# A nanobody against a STAS/SEC14 domain-containing protein

## The starting design and how it sits

The target is a STAS/SEC14 domain-containing protein from Xanthomonadaceae, possibly a single domain of it.

Target sequence: MAEPTFRIEYQRNGDTLRARFSGDNSALDTLVACWMALAEELRRDPPAALLVVDEMQGAAPDPDELAQFVQSMVGLGFEGVRVAYVEAYALQVPEAEVGEILAREQGFQVRVFGNEAAAAVWLRHGMA

Starting nanobody: EVQLVESGGGLVQAGGSLRLSCVASGIGANLLWAAWYRQPPGNERDWVATIFSSLTYYADSVKGRFTVSRDNAKNTLYLQMNSLEPEDTATYYCWDVTNNIWGQGTLVTVSS

Folding the sequences together gives this model.
């Protein structure tokens, strides 16, 4: 039984948790494993802001899988946390934007960015 | 339509054990991505455990005491609860994440 291959690096700075995802794997298996691990870390010392830098390689999940994924995150600790998601690969931005829409429909505070500097500004100023 | 029915709840003494079952029925019911949540009296629903394919995840408060598992032949999700504490008293719900269907819940009462 194979586990998804991924690495998460965490940094805490004030009330912000930064998580950098890297690795090669199928998108859904990796997505679930990464975000379950992130939820556990988040709950250890809940932040006001979460910065996710996604450098994962591999196929993105389809919209139905993204919807299931977003629903599965309910109650895990992300409610009330401002989440900035930085997509490292330009070709995956449209798929990340679908995830953003689905997450907002569930009441999460999520926004997708193409670069970390813009994400950091948004997290500090609360520009919705 | 997928339907979920939980069972196995009841009154148990602190330190005791219970096994909850969640039987799924209907076309497309497989519980490959499913979870247990619980709602203590007068409180919000809390996450307990998740199963995704062969992977399992647990809330910190139940790690080492609870085990989630699935019997594919019976289309049934289990929650084995050991070393029960009064704080585990709650209505336990099974959730099929894929179909976004909840069961009706089964009450667990742990007395001291």
């Amino acid at each position: 039984m194979a586990e998804p291959t991924f690495r998460i690096e965490y940094q805490r700075n004030g009330d912000t948790l930064r998580a950098r995802f890297s690795g090669d794997n199928s998108a859904l298996d990796t997505l679930v494993a990464c975000w379950m691990a992130l939820a556990e870390e988040l709950r250890r010392d809940p932040p006001a802001a979460l910065l996710v830098v996604d450098e994962m390689q591999g196929a993105a999940p389809d919209p139905d899988e993204l919807a299931q994924f977003v629903q599965s995150m309910v109650g895990l600790g992300f409610e009330g946390v401002r989440v900035a998601y930085v997509e490292a690969y330009a070709l995956q931005v449209p798929e990340a934007e679908v995830g953003e829409i689905l997450a907002r429909e569930q009441g999460f505070q999520v926004r997708v960015f193409g670069n970390e500097a813009a994400a950091a500004v948004w997290l500090r100023h609360g520009m919705a | 339509e997928v339907q979920l029915v939980e069972s196995g709840g009841g009154l148990v003494q602190a330190g005791g054990s219970l096994r909850l079952s969640c039987v799924a029925s209907g076309i497309g019911a497989n519980l490959l991505w499913a979870a247990w949540y619980r709602q203590p009296p007068g409180n919000e629903r809390d996450w307990v455990a998740t199963i995704f394919s062969s992977l399992t995840y647990y809330a910190d408060s139940v790690k080492g005491r609870f085990t989630v598992s699935r019997d594919n032949a019976k289309n049934t999700l289990y929650l084995q609860m050991n070393s029960l504490e009064p704080e585990d008293t709650a209505t336990y719900y099974c959730w099929d994440v894929t179909n976004n269907i909840w069961g009706q819940g089964t009450l667990v009462t742990v007395s001291s």

Every structure and outcome here comes from prediction, and real binding may differ. Numbering runs sequentially along each chain, without an antibody scheme.

The nanobody covers two helical stretches of the target and an adjoining loop. In CDR1, its Trp33 lies against target Val32, Gln68, Phe69 and Ser72. In CDR2, Phe52 meets target Leu28, Asp29 and Val32, Ser54 meets Met1, and Tyr57 rests on Met36. CDR3 lines target Gln68, Gln71 and Ser72.

The framework takes part too. Its Tyr37 hydrogen-bonds to the backbone of target Val74, Trp47 lies against Met36, Arg43 and Leu76, and Lys63 forms a salt bridge with Glu40.

Each candidate carries swaps in the nanobody and is compared with the parent sequence, the best design up to that point.

## The CDR1 and CDR2 side chains

Problem: How does a candidate with W33I and S54R compare with the starting design?

Solution: It ranks worse, and the model cannot place it reliably. Isoleucine lacks the broad ring that Trp33 spreads between the target's helices, while arginine adds bulk and charge where Ser54 meets target Met1. Either swap could be responsible.

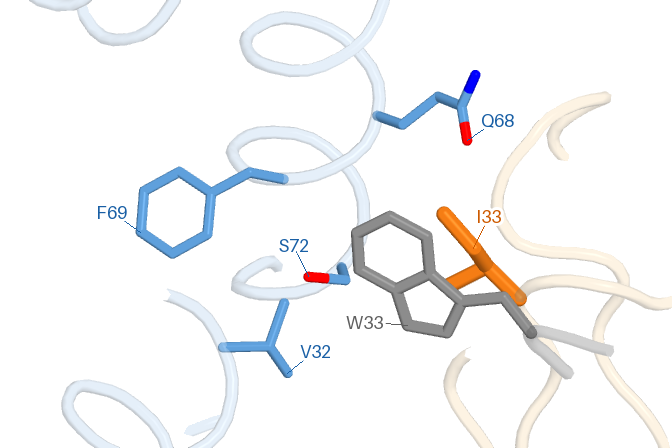
W33I beside Val32, Gln68, Phe69 and Ser72, with the old side chain gray, the new one orange and target residues blue. In every panel, a dashed line is a polar contact in that particular model; only those that persist from model to model count as bonds in the text.

Problem: What do F52Y and Y57H do together?

Solution: The candidate is predicted to bind worse, and its position is uncertain. Tyrosine adds a hydroxyl near target Asp29, and histidine offers target Met36 a smaller, more polar ring. Their effects cannot be separated here.

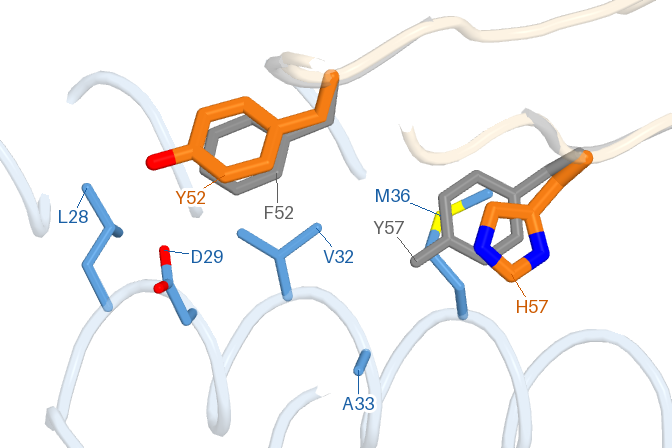
F52Y and Y57H laid onto the earlier pose, near target Leu28, Asp29, Val32 and Met36.

Problem: What happens with Y57G alone?

Solution: Binding is less likely, by the model, and no dependable pose emerges. Glycine removes the ring that covers target Met36 and loosens the backbone. Methionine pairs well with aromatic rings, so the lost cover is a plausible cause.

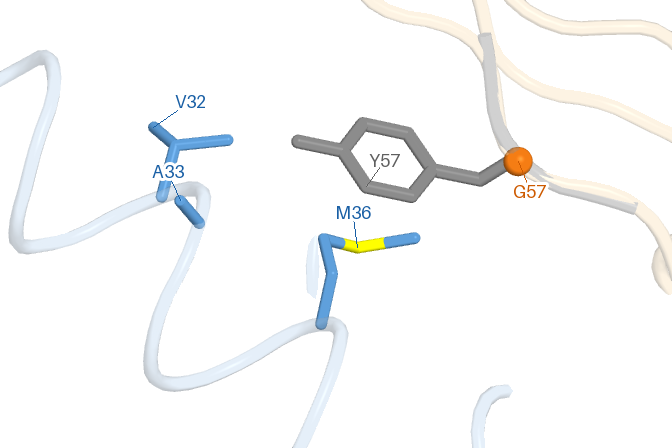
Y57G laid onto the earlier pose, near target Val32, Ala33 and Met36.

Problem: How does W33H fare?

Solution: It ranks about the same, so the starting design remains the parent sequence. His33 gives up tryptophan's broad contact but hydrogen-bonds to target Gln68. Elsewhere, binder Ser53 bonds to Asp29, Thr50 replaces Trp47 against Met36, and Phe52 replaces Trp95 against Ser72. These gains and losses may roughly cancel.

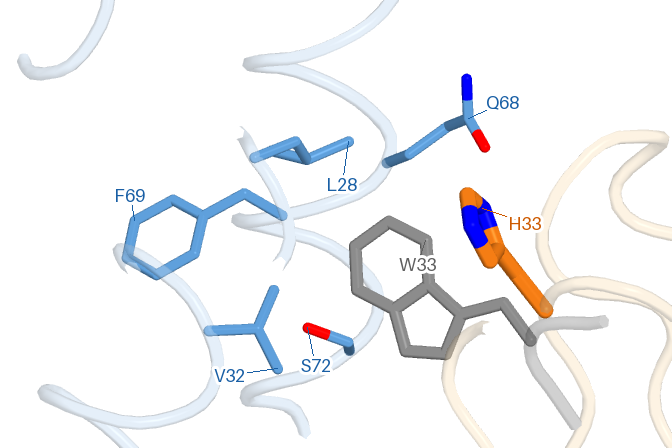
W33H with target Leu28, Val32, Gln68, Phe69 and Ser72.

## CDR3 and the neighboring loops

Problem: What follows from V97I and N100I in CDR3?

Solution: This candidate is predicted to bind far better and becomes the parent sequence. Val97 meets only target Ser72, whereas the longer Ile97 also reaches Gln68 and Gln71. Ile100 stays against Gln71 without asparagine's hydrogen bond, and binder Trp95 leaves Ser72. Glutamine has a nonpolar stem beneath its polar tip, which may suit isoleucine, but neither swap can claim the gain alone.

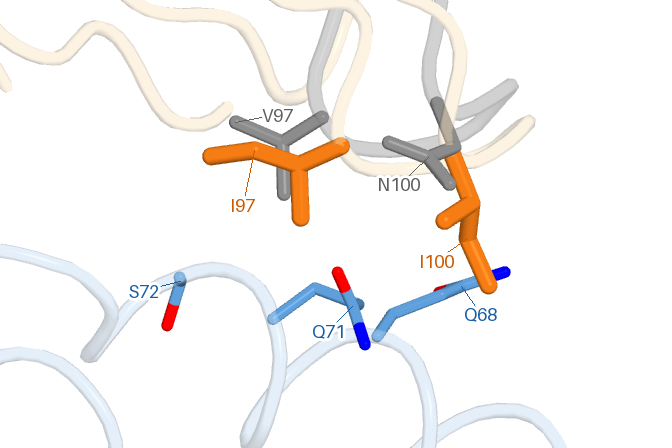
V97I and N100I with target Gln68, Gln71 and Ser72.

Problem: With both isoleucines in place, what do F52L and I97P do?

Solution: The pair ranks far worse, with no trustworthy placement. Leucine takes away the flat ring beside target Leu28, Asp29 and Val32. Proline shortens the side chain facing Gln68, Gln71 and Ser72 and constrains the CDR3 backbone. Either could spoil the fit.

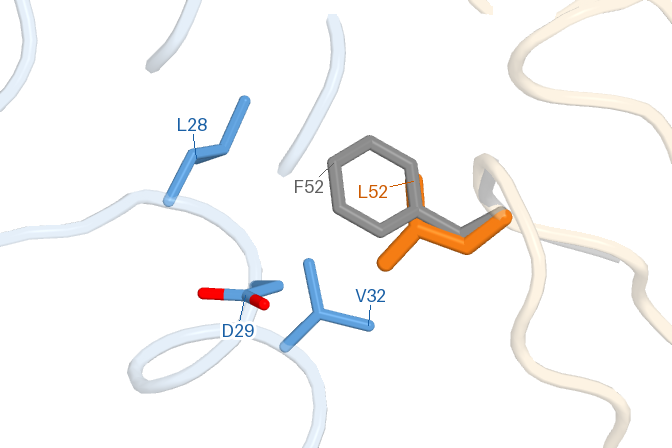
F52L laid onto the earlier pose, near target Leu28, Asp29 and Val32.

Problem: How does the combination of Y57F and I97G compare?

Solution: By the model it is far less likely to bind, and its pose is unresolved. Phenylalanine keeps a ring for target Met36, dropping only the hydroxyl, while glycine removes the whole side chain facing Gln68, Gln71 and Ser72. I97G is the more drastic swap, though that does not prove it is the cause.

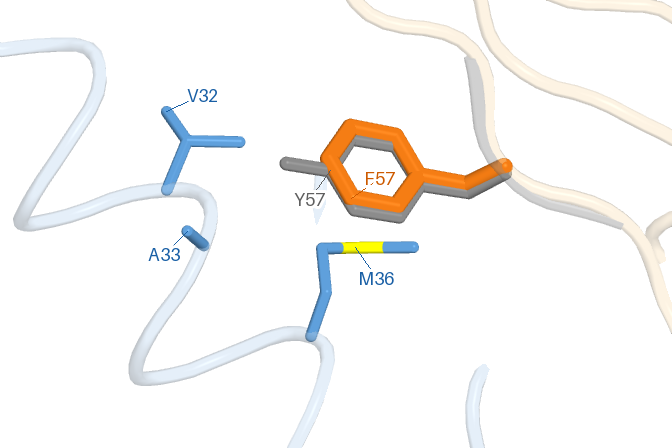
Y57F laid onto the earlier pose, near target Val32, Ala33 and Met36.

Problem: What is expected of F52M with Y57L?

Solution: Predicted binding is far worse, and the model settles on no clear arrangement. Both new side chains are hydrophobic, but neither is aromatic. The target surface from Leu28 to Met36 may need ring shape at one or both positions.

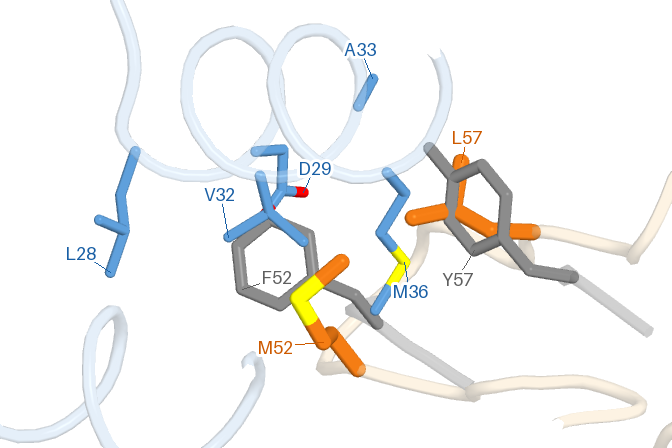
F52M and Y57L with target Leu28, Asp29, Val32 and Met36.

Problem: Where does a candidate with W33Y and I100N rank?

Solution: It ranks far worse. Tyr33 meets target Leu28 and Gln68 but loses Val32, Phe69 and Ser72, and the restored Asn100 only grazes Gln71. Binder Trp47 also leaves Met36. New contacts from Thr50 to Met36, Tyr57 to Ala33 and the Ile97 backbone to Gln71 apparently fail to compensate.

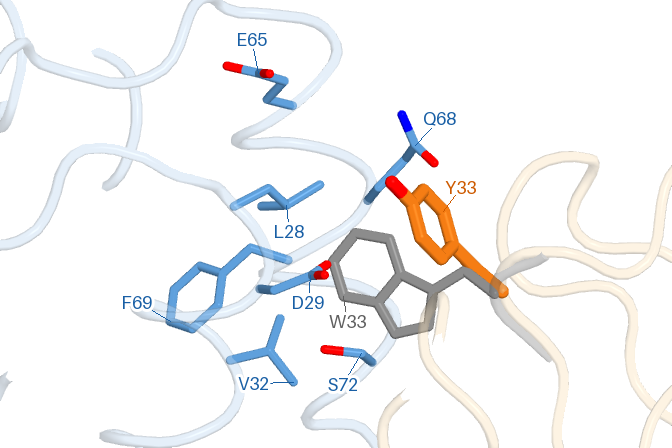
W33Y with target Leu28, Val32, Gln68, Phe69 and Ser72.

Problem: What is the effect of T50K and T98Y?

Solution: The candidate is far less likely to bind, by the model, which cannot dock it convincingly. The parent's Thr50 just brushes target Met36, and Thr98 just brushes Gln68. Light contact need not mean spare room: lysine may push a charge into nonpolar surroundings, and tyrosine may crowd the helix.

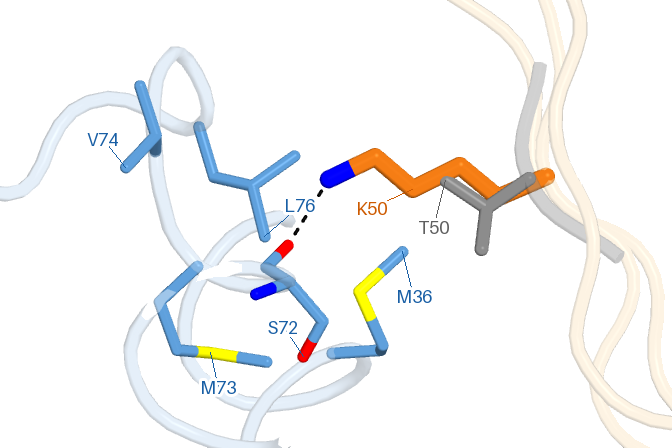
T50K with target Met36, Ser72, Met73, Val74 and Leu76.

Problem: What does I97Y do by itself?

Solution: It is predicted to bind far worse, with no reliable pose. This single swap shows that position 97 is sensitive. Ile97 fits against target Gln68, Gln71 and Ser72, where a long, rigid ring is probably too bulky or the wrong shape.

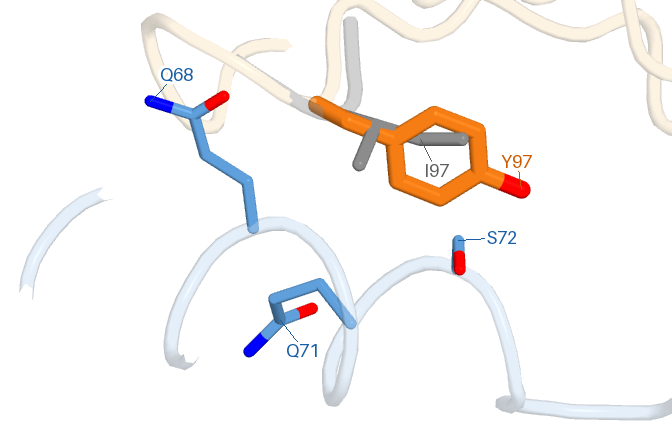
I97Y with target Gln68, Gln71 and Ser72.

## Around target Asp29 and Gln71

Problem: How do L32R and F52Y fare together?

Solution: This candidate ranks better and takes over as the parent sequence. Tyr52 still lies against target Asp29 and Val32, losing Leu28 but adding a hydrogen bond to Asp29. Binder Leu32 has no steady contact, whereas Arg32 lightly touches Asp29 and may add charge attraction. Ile97 slips off Gln71.

The two swaps share the credit. F52Y also appears in the candidate with Y57H, so that earlier setback may reflect the histidine or the different background.

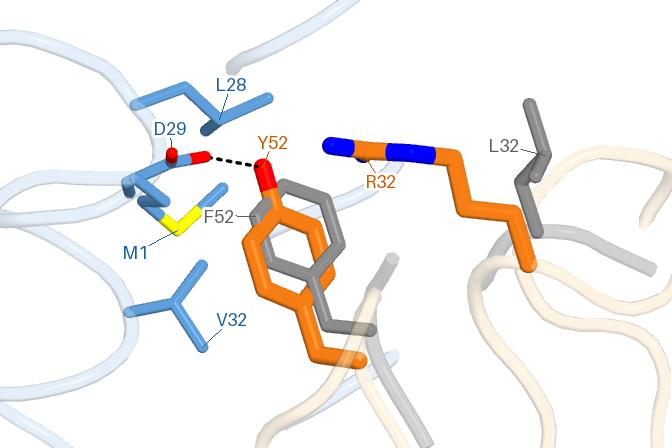
F52Y and L32R with target Met1, Leu28, Asp29 and Val32.

Problem: What does W95R do in this background?

Solution: It is predicted to bind better, and the swap is carried forward. Trp95 by now scarcely reaches target Gln71, while Arg95 lies along it and forms a hydrogen bond. Binder Ile100 also gains contact with Ala67. Arginine's flexible stem and hydrogen-donating tip seem to suit this glutamine better than a rigid ring does.

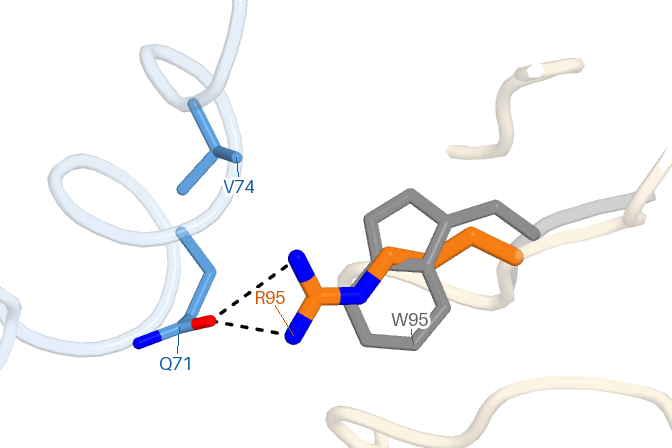
W95R with target Gln71 and Val74.

## The surface from target Met36 to Gln71

Problem: What happens when W33H is combined with Y57Q?

Solution: The candidate ranks far worse, and the pose moves. His33 trades tryptophan's wide contact for a hydrogen bond to target Gln68, while Gln57 stays against Met36 and bonds to its backbone. Binder Tyr52 gains contact with Ser72 but loses its bond to Asp29, Arg95 no longer lies along Gln71, and the Thr98 backbone loses a bond to Gln68.

The new hydrogen bonds seem not to repay this disruption. W33H alone is roughly neutral in the starting design, but that may not hold here, so Y57Q cannot be singled out.

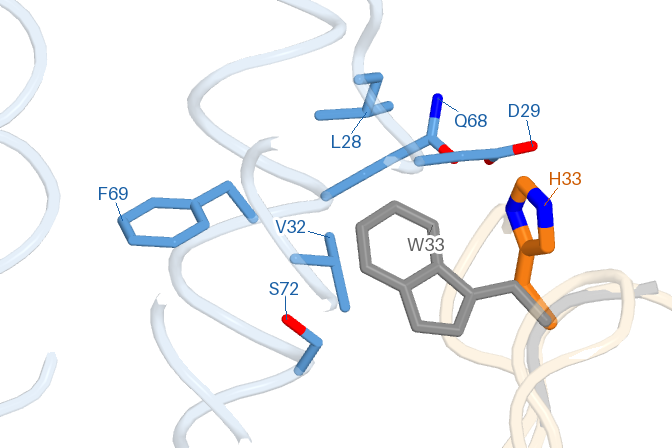
W33H with target Leu28, Val32, Gln68, Phe69 and Ser72.

Problem: How does Y57G fare alongside I100R?

Solution: Binding is far less likely, by the model, and the placement is unclear. Glycine again uncovers target Met36, a swap already unfavorable alone. Arginine brings length and charge where Ile100 meets Ala67 and Gln71, but its own effect is unknown.

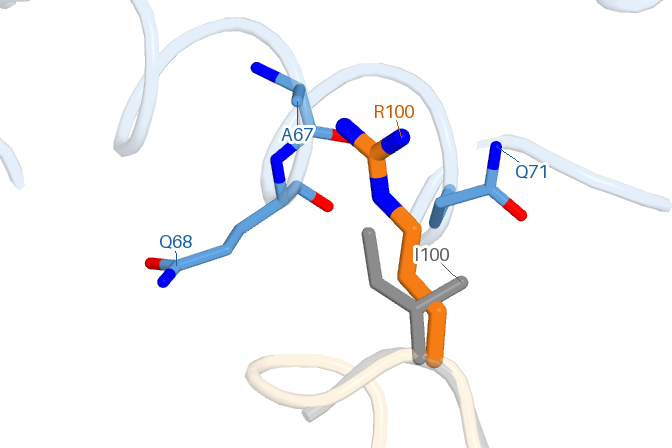
I100R laid onto the earlier pose, near target Ala67, Gln68 and Gln71.

Problem: What comes of T50R with R95S?

Solution: The pair is predicted to bind far worse and yields no dependable pose. Serine is probably too short to keep Arg95's contact and hydrogen bond with target Gln71. Arg50, like Lys50, puts a long, charged side chain near Met36, though neither is tested alone.

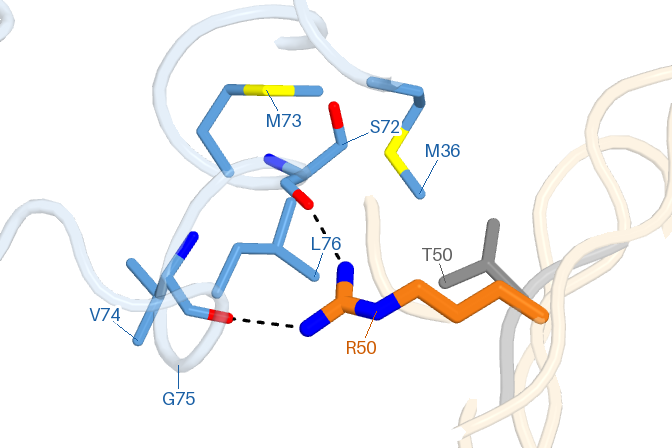
T50R with target Met36, Ser72, Met73, Val74 and Leu76.

## The whole interface

The best design carries L32R, F52Y, W95R, V97I and N100I. It ranks far better than the start, and its predicted interface is confident.

Final sequence: EVQLVESGGGLVQAGGSLRLSCVASGIGANLRWAAWYRQPPGNERDWVATIYSSLTYYADSVKGRFTVSRDNAKNTLYLQMNSLEPEDTATYYCRDITNIIWGQGTLVTVSS

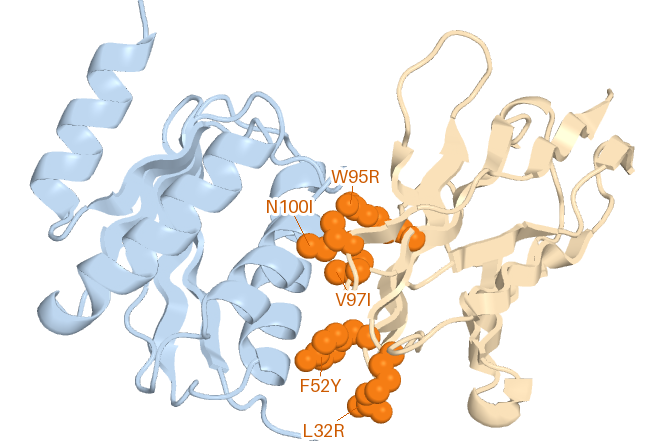
The final complex, with the target pale blue, the binder pale orange and side chains that differ from the start as orange spheres.

## What this target wants from a binder

The predictions favor aromatic cover over the target's hydrophobic residues. Binder Trp33 spans Leu28, Val32, Gln68, Phe69 and Ser72, Tyr57 covers Met36, and Tyr52 covers Val32 while hydrogen-bonding to Asp29, with Arg32 as its companion swap.

In CDR3, they favor branched, nonpolar side chains at 97 and 100 against the helix from Ala67 to Ser72, and a long hydrogen-bond donor at 95 for Gln71. The Thr98 backbone bonds to Gln68.

The framework contacts go untested but persist: Tyr37 with target Val74, Trp47 with Met36 and the loop at Gly75 and Leu76, and Lys63 with Glu40, despite the like charge of binder Asp60 nearby.

The clearest things to avoid are glycine at 57 and tyrosine at 97. On evidence from paired swaps only, the predictions also disfavor long, positive side chains at 50, losing the ring at 52, glycine or proline at 97, and isoleucine or tyrosine at 33.